Client: An aspartate on a loop of the putative ring-cleaving dioxygenase MhqA sits between two arginines of my nanobody. How does the design respond to changes?

Target: MNDLANHPVKLGGVHHAAYRCRDAKETVEWYQRVLGMDYTSAFSEDHVPSTGEYDPYMHVFLDAGNGNILAFFELPNQKDMGRDENTPKWVQHLAFRVASEEELLAAKEHVEGLGIDVLGPTHHGIFKSIYFFDPNGHRVELAADIGTDEQYAELKRVAMPMLDEWSETKKAPRHADWLHEIARKEHNL

Starting nanobody: QVQLQESGGGLVQAGGSLRLSCAASEHSIIFVTVGWFRQAPGKEREFVAAIYLGVGRTYYADSVKGRFTISRDNAKRTQYLQMSSLKPEDTAVYYCAASEIAYDIDDLSRADYWGQGTQVTVSS

Predicted starting complex, target first:
Amino acid sequence: MNDLANHPVKLGGVHHAAYRCRDAKETVEWYQRVLGMDYTSAFSEDHVPSTGEYDPYMHVFLDAGNGNILAFFELPNQKDMGRDENTPKWVQHLAFRVASEEELLAAKEHVEGLGIDVLGPTHHGIFKSIYFFDPNGHRVELAADIGTDEQYAELKRVAMPMLDEWSETKKAPRHADWLHEIARKEHNL
Amino acid sequence: QVQLQESGGGLVQAGGSLRLSCAASEHSIIFVTVGWFRQAPGKEREFVAAIYLGVGRTYYADSVKGRFTISRDNAKRTQYLQMSSLKPEDTAVYYCAASEIAYDIDDLSRADYWGQGTQVTVSS
């Protein structure tokens, strides 16, 4: 493995993540109401800068906390948003951190109070999560860390063995089975 | 597997009312759009009503606007179709449908979750 401390690319974090939306105003208002995100800016053009083609777009930006930005494109002249039949619906999602289990449960109550189905809390061993969908069908997760520094350090230590064994076998490596035991124990309590 | 179950169908006189209910067998799936379709004998299944959860927007087929109301008890995760001023042409098997994806109304016909149907018969 190369020495990452000397890597020539120096990342400062995630600037933004961008997704497609069906309606920019509906999406902005939903994230403001449901998740308290501040709507900060918008850009729009009738022509796509990279190709020069006429294809009007609206590009909206929302503050997702701690300098993170969630952004959307509305593309009214494109075919409607479809679904990816080759990827299970639980795979692609975006997860936002909340500070505690108490805040996670308060968020669940708030989101359900708005008439949104919520799955969870789900225990993942070192964090708990709730899941729901936005009006575009994007899967949203809120996650509260509950793991110790020692647990996170152990996960880092075994991460490469997990990846190497998976790459060779396509079967679940067992270097982190203690996570499953924690999650099962909490469910039974 | 999650299954949808309708109830509330039956025989009613023209001008009468019925309320259909639809519930999921369990709550392991989260839905974004729920709705109702119907199919009369010899005809294609047609859209009746839908509600987009969270935004609360409702949609109705022109043939039922003003007479039918879709609603949802979010705590029970149960959708309802309140049918009023029923006409003989409303006679059909009514199906509830649910989707994890926010499609256009026409695309709700491609939902992955359907009930088995409940018969509504409106006598003249």

Consultant: All structures and effects here come from computation, with no experiment behind them. Numbering runs sequentially along each chain. That aspartate, Asp117, pairs with framework Arg72 and Arg77, while CDR1's Ile30 rests against the target's Leu119, Tyr131 and Phe133. Substitutions are always in the binder, and the partners they touch belong to the target. Each step is compared with the reference, the best design so far.

Client: First comes Ser28Thr/Gly54Ser/Asp107Glu. Ser28 grazes Leu119, Gly54 in CDR2 hydrogen-bonds through its backbone to Arg33 and Gly115, and Asp107 in CDR3 has no steady partner.

Consultant: The predicted effect is positive, making this the reference. Thr28 still grazes Leu119, Ser54 meets Pro135 and bonds through its backbone to Trp30, and Glu107 pairs with Arg83, plausibly through longer reach. Binder Asp112 loses its bridge to Lys89. No single substitution can be credited.

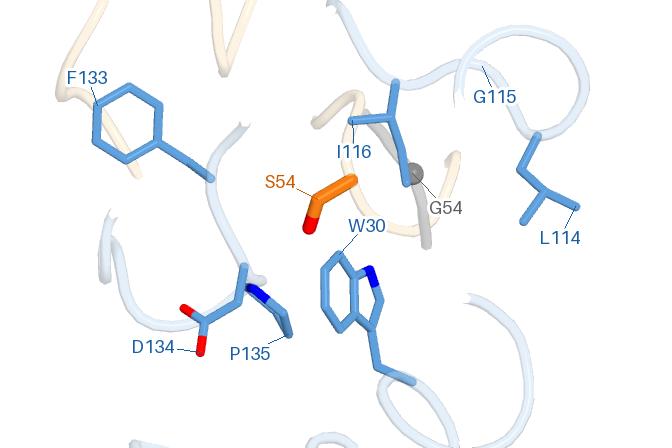
Gly54Ser near the target's Trp30, Gly115 and Pro135, with the old side chain gray, the new orange and target residues blue. The close-ups each come from a single predicted structure, whose polar contacts are dashed; the text counts only contacts that most of the models share.

Client: And Ile101Thr/Ile105Val in CDR3? Ile101 lies against Arg83 and Lys89; Ile105 has no lasting contact.

Consultant: It outperforms in silico and is carried forward. The partners are unchanged, so contacts explain little, though polar threonine may suit those charged neighbours.

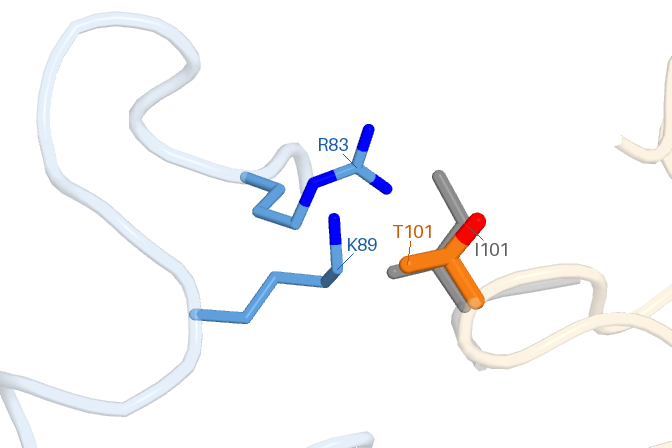
Ile101Thr beside the target's Arg83 and Lys89.

Client: What about Ser54Asp, where serine touches Trp30 and Pro135?

Consultant: The predicted effect is strongly negative, with no reliable placement of the binder. A carboxylate probably cannot shed its water in this largely nonpolar spot.

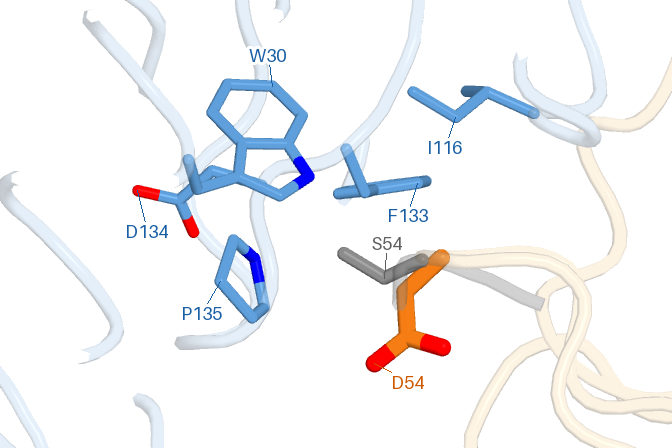
Ser54Asp among the target's Trp30, Phe133 and Pro135.

Client: Val32Met/Thr101Ile? Val32 in CDR1 touches Phe133, and Thr101 touches Arg83 and Lys89.

Consultant: The pair underperforms in silico. Met32 additionally reaches Gly137, and Ile101 keeps both partners. Restoring isoleucine may undo the earlier gain, but methionine could also be responsible.

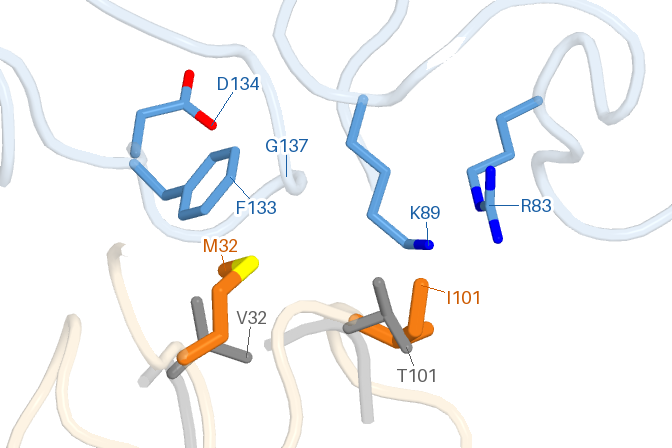
Val32Met/Thr101Ile with the target's Phe133, Gly137, Arg83 and Lys89.

Client: Take Val32Leu/Tyr52Trp/Tyr103His. Val32 meets Phe133, Tyr52 lacks a steady partner, and Tyr103 in CDR3 now lies against Arg22 and Gly137.

Consultant: This is predicted to be harmful. Leu32 keeps Phe133, Trp52 finds no partner, and His103 hydrogen-bonds to Arg22 and the Asn136 backbone. Those contacts don't explain the decline; perhaps position 32 prefers a beta-branched side chain.

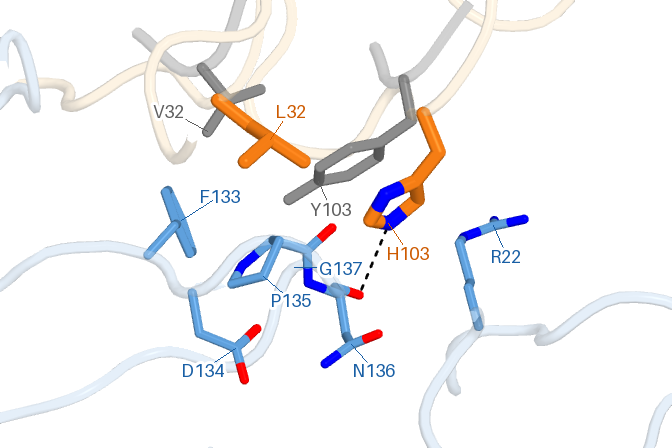
Tyr103His and Val32Leu near the target's Arg22, Asn136 and Phe133.

Client: Ile30Leu/Phe31Met/Tyr103Ile? Ile30 covers Asp117, Leu119, Tyr131 and Phe133, the Phe31 backbone bonds to Asp117, and Tyr103 touches Arg22 and Gly137.

Consultant: It underperforms badly in silico, leaving the pose uncertain. Reshaping the hydrophobic core of the contact while removing two aromatic rings may be too much.

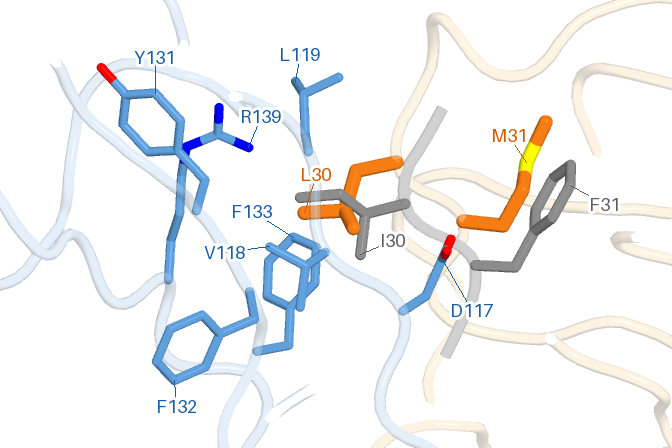
Ile30Leu and Phe31Met by the target's Asp117, Leu119, Tyr131 and Phe133.

Client: How about Arg57Asn/Tyr103Glu? Arg57 in CDR2 forms a salt bridge with Glu26, and Tyr103 sits as before.

Consultant: A large negative effect is predicted, and no dependable complex emerges. Asparagine cannot supply the charge for Glu26, and glutamate lacks tyrosine's broad face; either could matter.

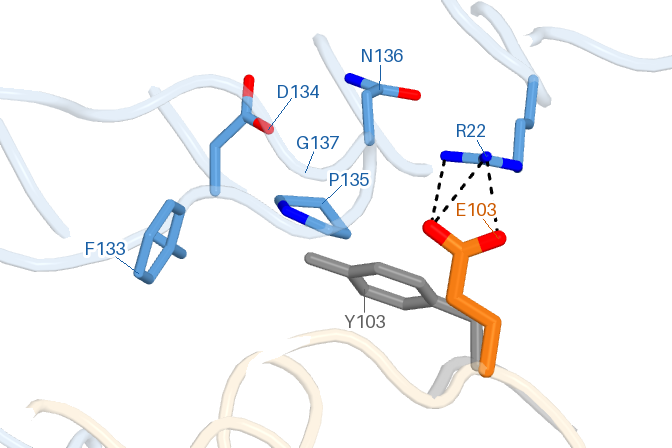
Tyr103Glu near the target's Arg22 and Gly137.

Client: Next is Thr28Val/Leu53Val/Ser54Ile/Arg57Asn. Thr28 brushes Leu119, Leu53 skims Gly115 through Asp117, Ser54 meets Trp30 and Pro135, and Arg57 pairs with Glu26.

Consultant: These are predicted to be very harmful together, with the docking unresolved. Crowding at 54 and the missing charge at 57 are both plausible causes.

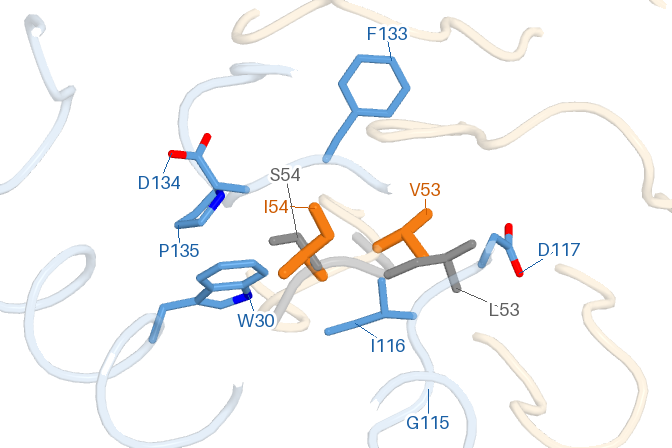
Ser54Ile and Leu53Val by the target's Trp30, Gly115, Asp117 and Pro135.

Client: What of Tyr52Glu in CDR2, where tyrosine has no steady contact?

Consultant: It is predicted to be helpful and joins the reference. Glu52 only grazes Pro135, but binder His27 gains hydrogen bonds to Asp117 and the Val118 backbone, and Asn74 to the Glu112 backbone, while Arg77 releases Val118. The benefit may come from this resettling, or from attraction to the target's nearby Arg22.

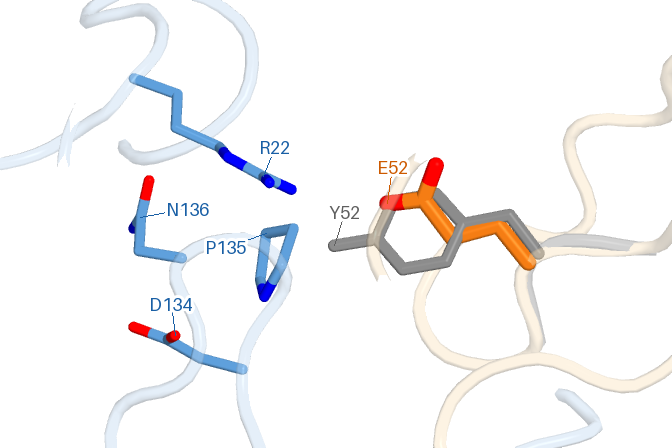
Tyr52Glu near the target's Arg22 and Pro135.

Client: Thr28Arg/Leu53Arg/Glu100Asp? The first two lightly touch Leu119 and the Asp117 loop, respectively; Glu100 lies against Lys89.

Consultant: The variant falls far below the reference in silico, without a trustworthy pose. Two long arginines may not fit here, despite the acidic neighbour.

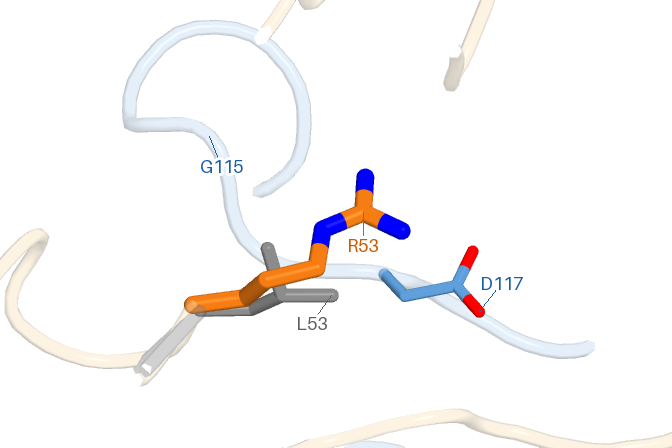
Leu53Arg beside the target's Gly115 and Asp117.

Client: And Thr28Phe alone, at that glancing contact with Leu119?

Consultant: The predicted effect is sharply negative. The ring still only brushes Leu119, and neighbouring His27 loses both hydrogen bonds, suggesting that bulk here unsettles CDR1.

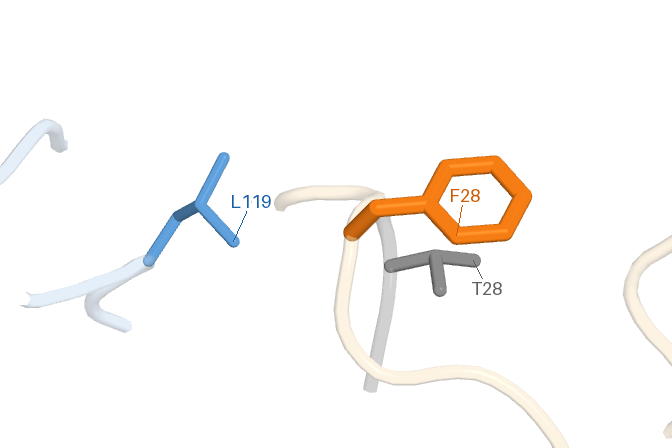
Thr28Phe next to the target's Leu119.

Client: Ser54Val, again starting from serine against Trp30 and Pro135?

Consultant: Valine underperforms in silico. It keeps the backbone bond and packs more widely, on Trp30 and Phe133 through Pro135, but binder Val55 loses Pro135. The site seems to prefer something small and polar but uncharged.

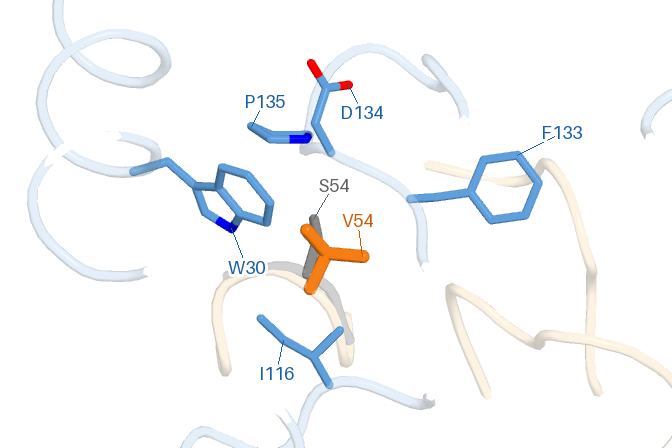
Ser54Val among the target's Trp30, Phe133, Asp134 and Pro135.

Client: Consider Ile29Arg/Ile30Phe/Tyr103Asp. Ile29 skims Asp117, Ile30 covers the Leu119 and Phe133 patch, and Tyr103 touches Arg22, Pro135, Gly137 and the Asp134 backbone.

Consultant: Severe harm is predicted, and the binder has no convincing position. Phenylalanine may overfill Ile30's place, although either new charge could contribute.

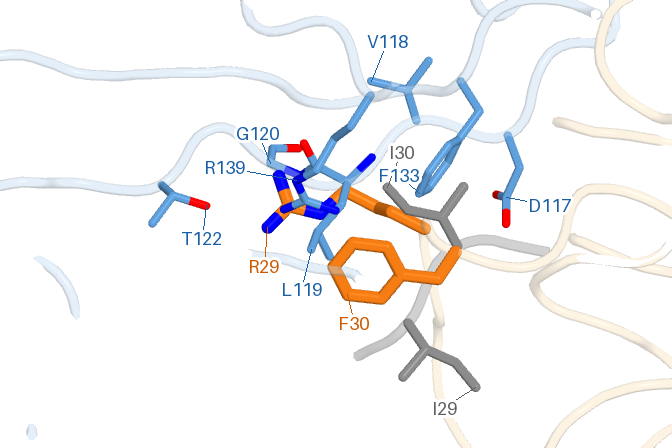
Ile30Phe and Ile29Arg, laid onto the earlier design's pose, near the target's Asp117, Leu119 and Phe133.

Client: His27Met/Leu53Ile/Tyr103Pro? His27 bonds to Asp117 and Val118, Leu53 skims that loop, and Tyr103 sits as just described.

Consultant: This heavily underperforms in silico, with no credible pose. Methionine cannot reproduce histidine's hydrogen bonds, and proline may distort CDR3.

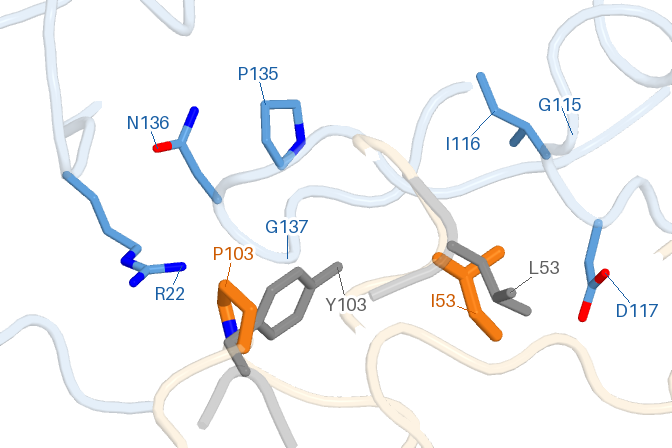
Tyr103Pro and Leu53Ile near the target's Arg22, Pro135 and Asp117.

Client: What about Phe31Asn? Phe31 contacts Asp117 only through its backbone.

Consultant: The predicted effect is steeply negative. That bond survives, yet His27 loses its hydrogen bonds and Asn74 its link to Glu112. The ring probably supports the shape of CDR1.

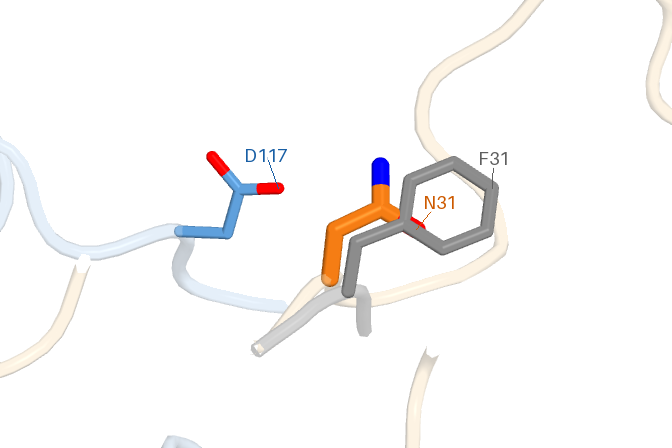
Phe31Asn beside the target's Asp117.

Client: Then Phe31Trp/Val55Phe? Phe31 has that backbone bond, and Val55 in CDR2 rests on Glu26 and Pro135.

Consultant: The pair is predicted to be harmless but no improvement, so the reference stays. Trp31 keeps the bond and Phe55 adds Trp30, while His27 loses Asp117 and Asn74 loses Ile116. Another aromatic may serve at 31, though gains and losses could be cancelling.

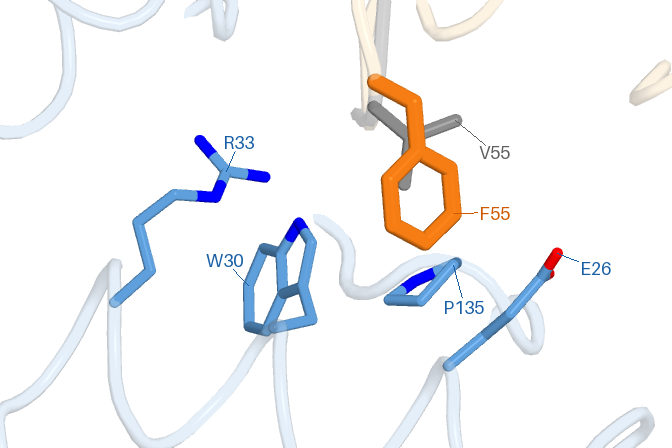
Val55Phe by the target's Glu26, Trp30 and Pro135.

Client: And Val32Ile/Thr33Gln/Ala102Leu/Leu108Phe? Only Val32 has a steady partner, Phe133.

Consultant: The set outperforms in silico and becomes the reference. Ile32 retains Phe133, Leu102 reaches Arg22 and Asn136, and Gln33 and Phe108 find no partner. Glu52 now pairs with Arg22 and Ser54 bonds to the Phe133 backbone, while Tyr103 leaves Asp134 and Pro135. A snugger fit around Arg22 may help, but no substitution is isolated.

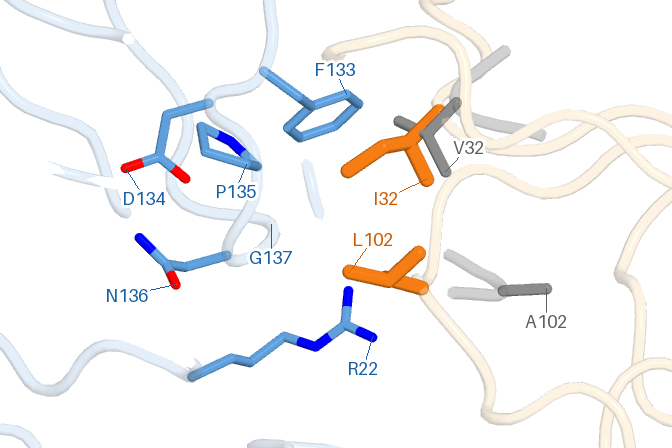
Ala102Leu and Val32Ile near the target's Arg22, Asn136 and Phe133.

Client: Which design is best overall?

Consultant: That last one, which far outperforms the start in silico and has a confidently predicted interface.

Final nanobody: QVQLQESGGGLVQAGGSLRLSCAASEHTIIFIQVGWFRQAPGKEREFVAAIELSVGRTYYADSVKGRFTISRDNAKRTQYLQMSSLKPEDTAVYYCAASETLYDVDEFSRADYWGQGTQVTVSS

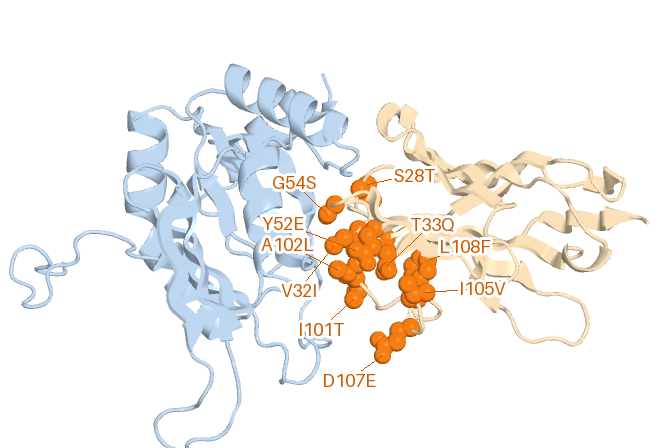
The final complex, target pale blue and binder pale orange, with side chains that differ from the start as orange spheres.

Client: So what does this target want from a binder?

Consultant: The predictions favor a hydrophobic centre, with Ile30 and a beta-branched residue at 32 against the target's Phe133, backed by an aromatic at 31. Around it, the best model matches charges: Arg72 and Arg77 with Asp117, Arg57 with Glu26, Glu52 with Arg22, and Glu107 with Arg83. It also has a small serine at 54 beside Pro135, Thr101 near Lys89 and Leu102 against Arg22, although these arrive in combinations.

The predictions argue against bulk at 28, aspartate or valine at 54, and asparagine at 31. Every variant replacing Ile30, Arg57 or Tyr103 also fares worse, always alongside other changes, so keeping them is the cautious choice.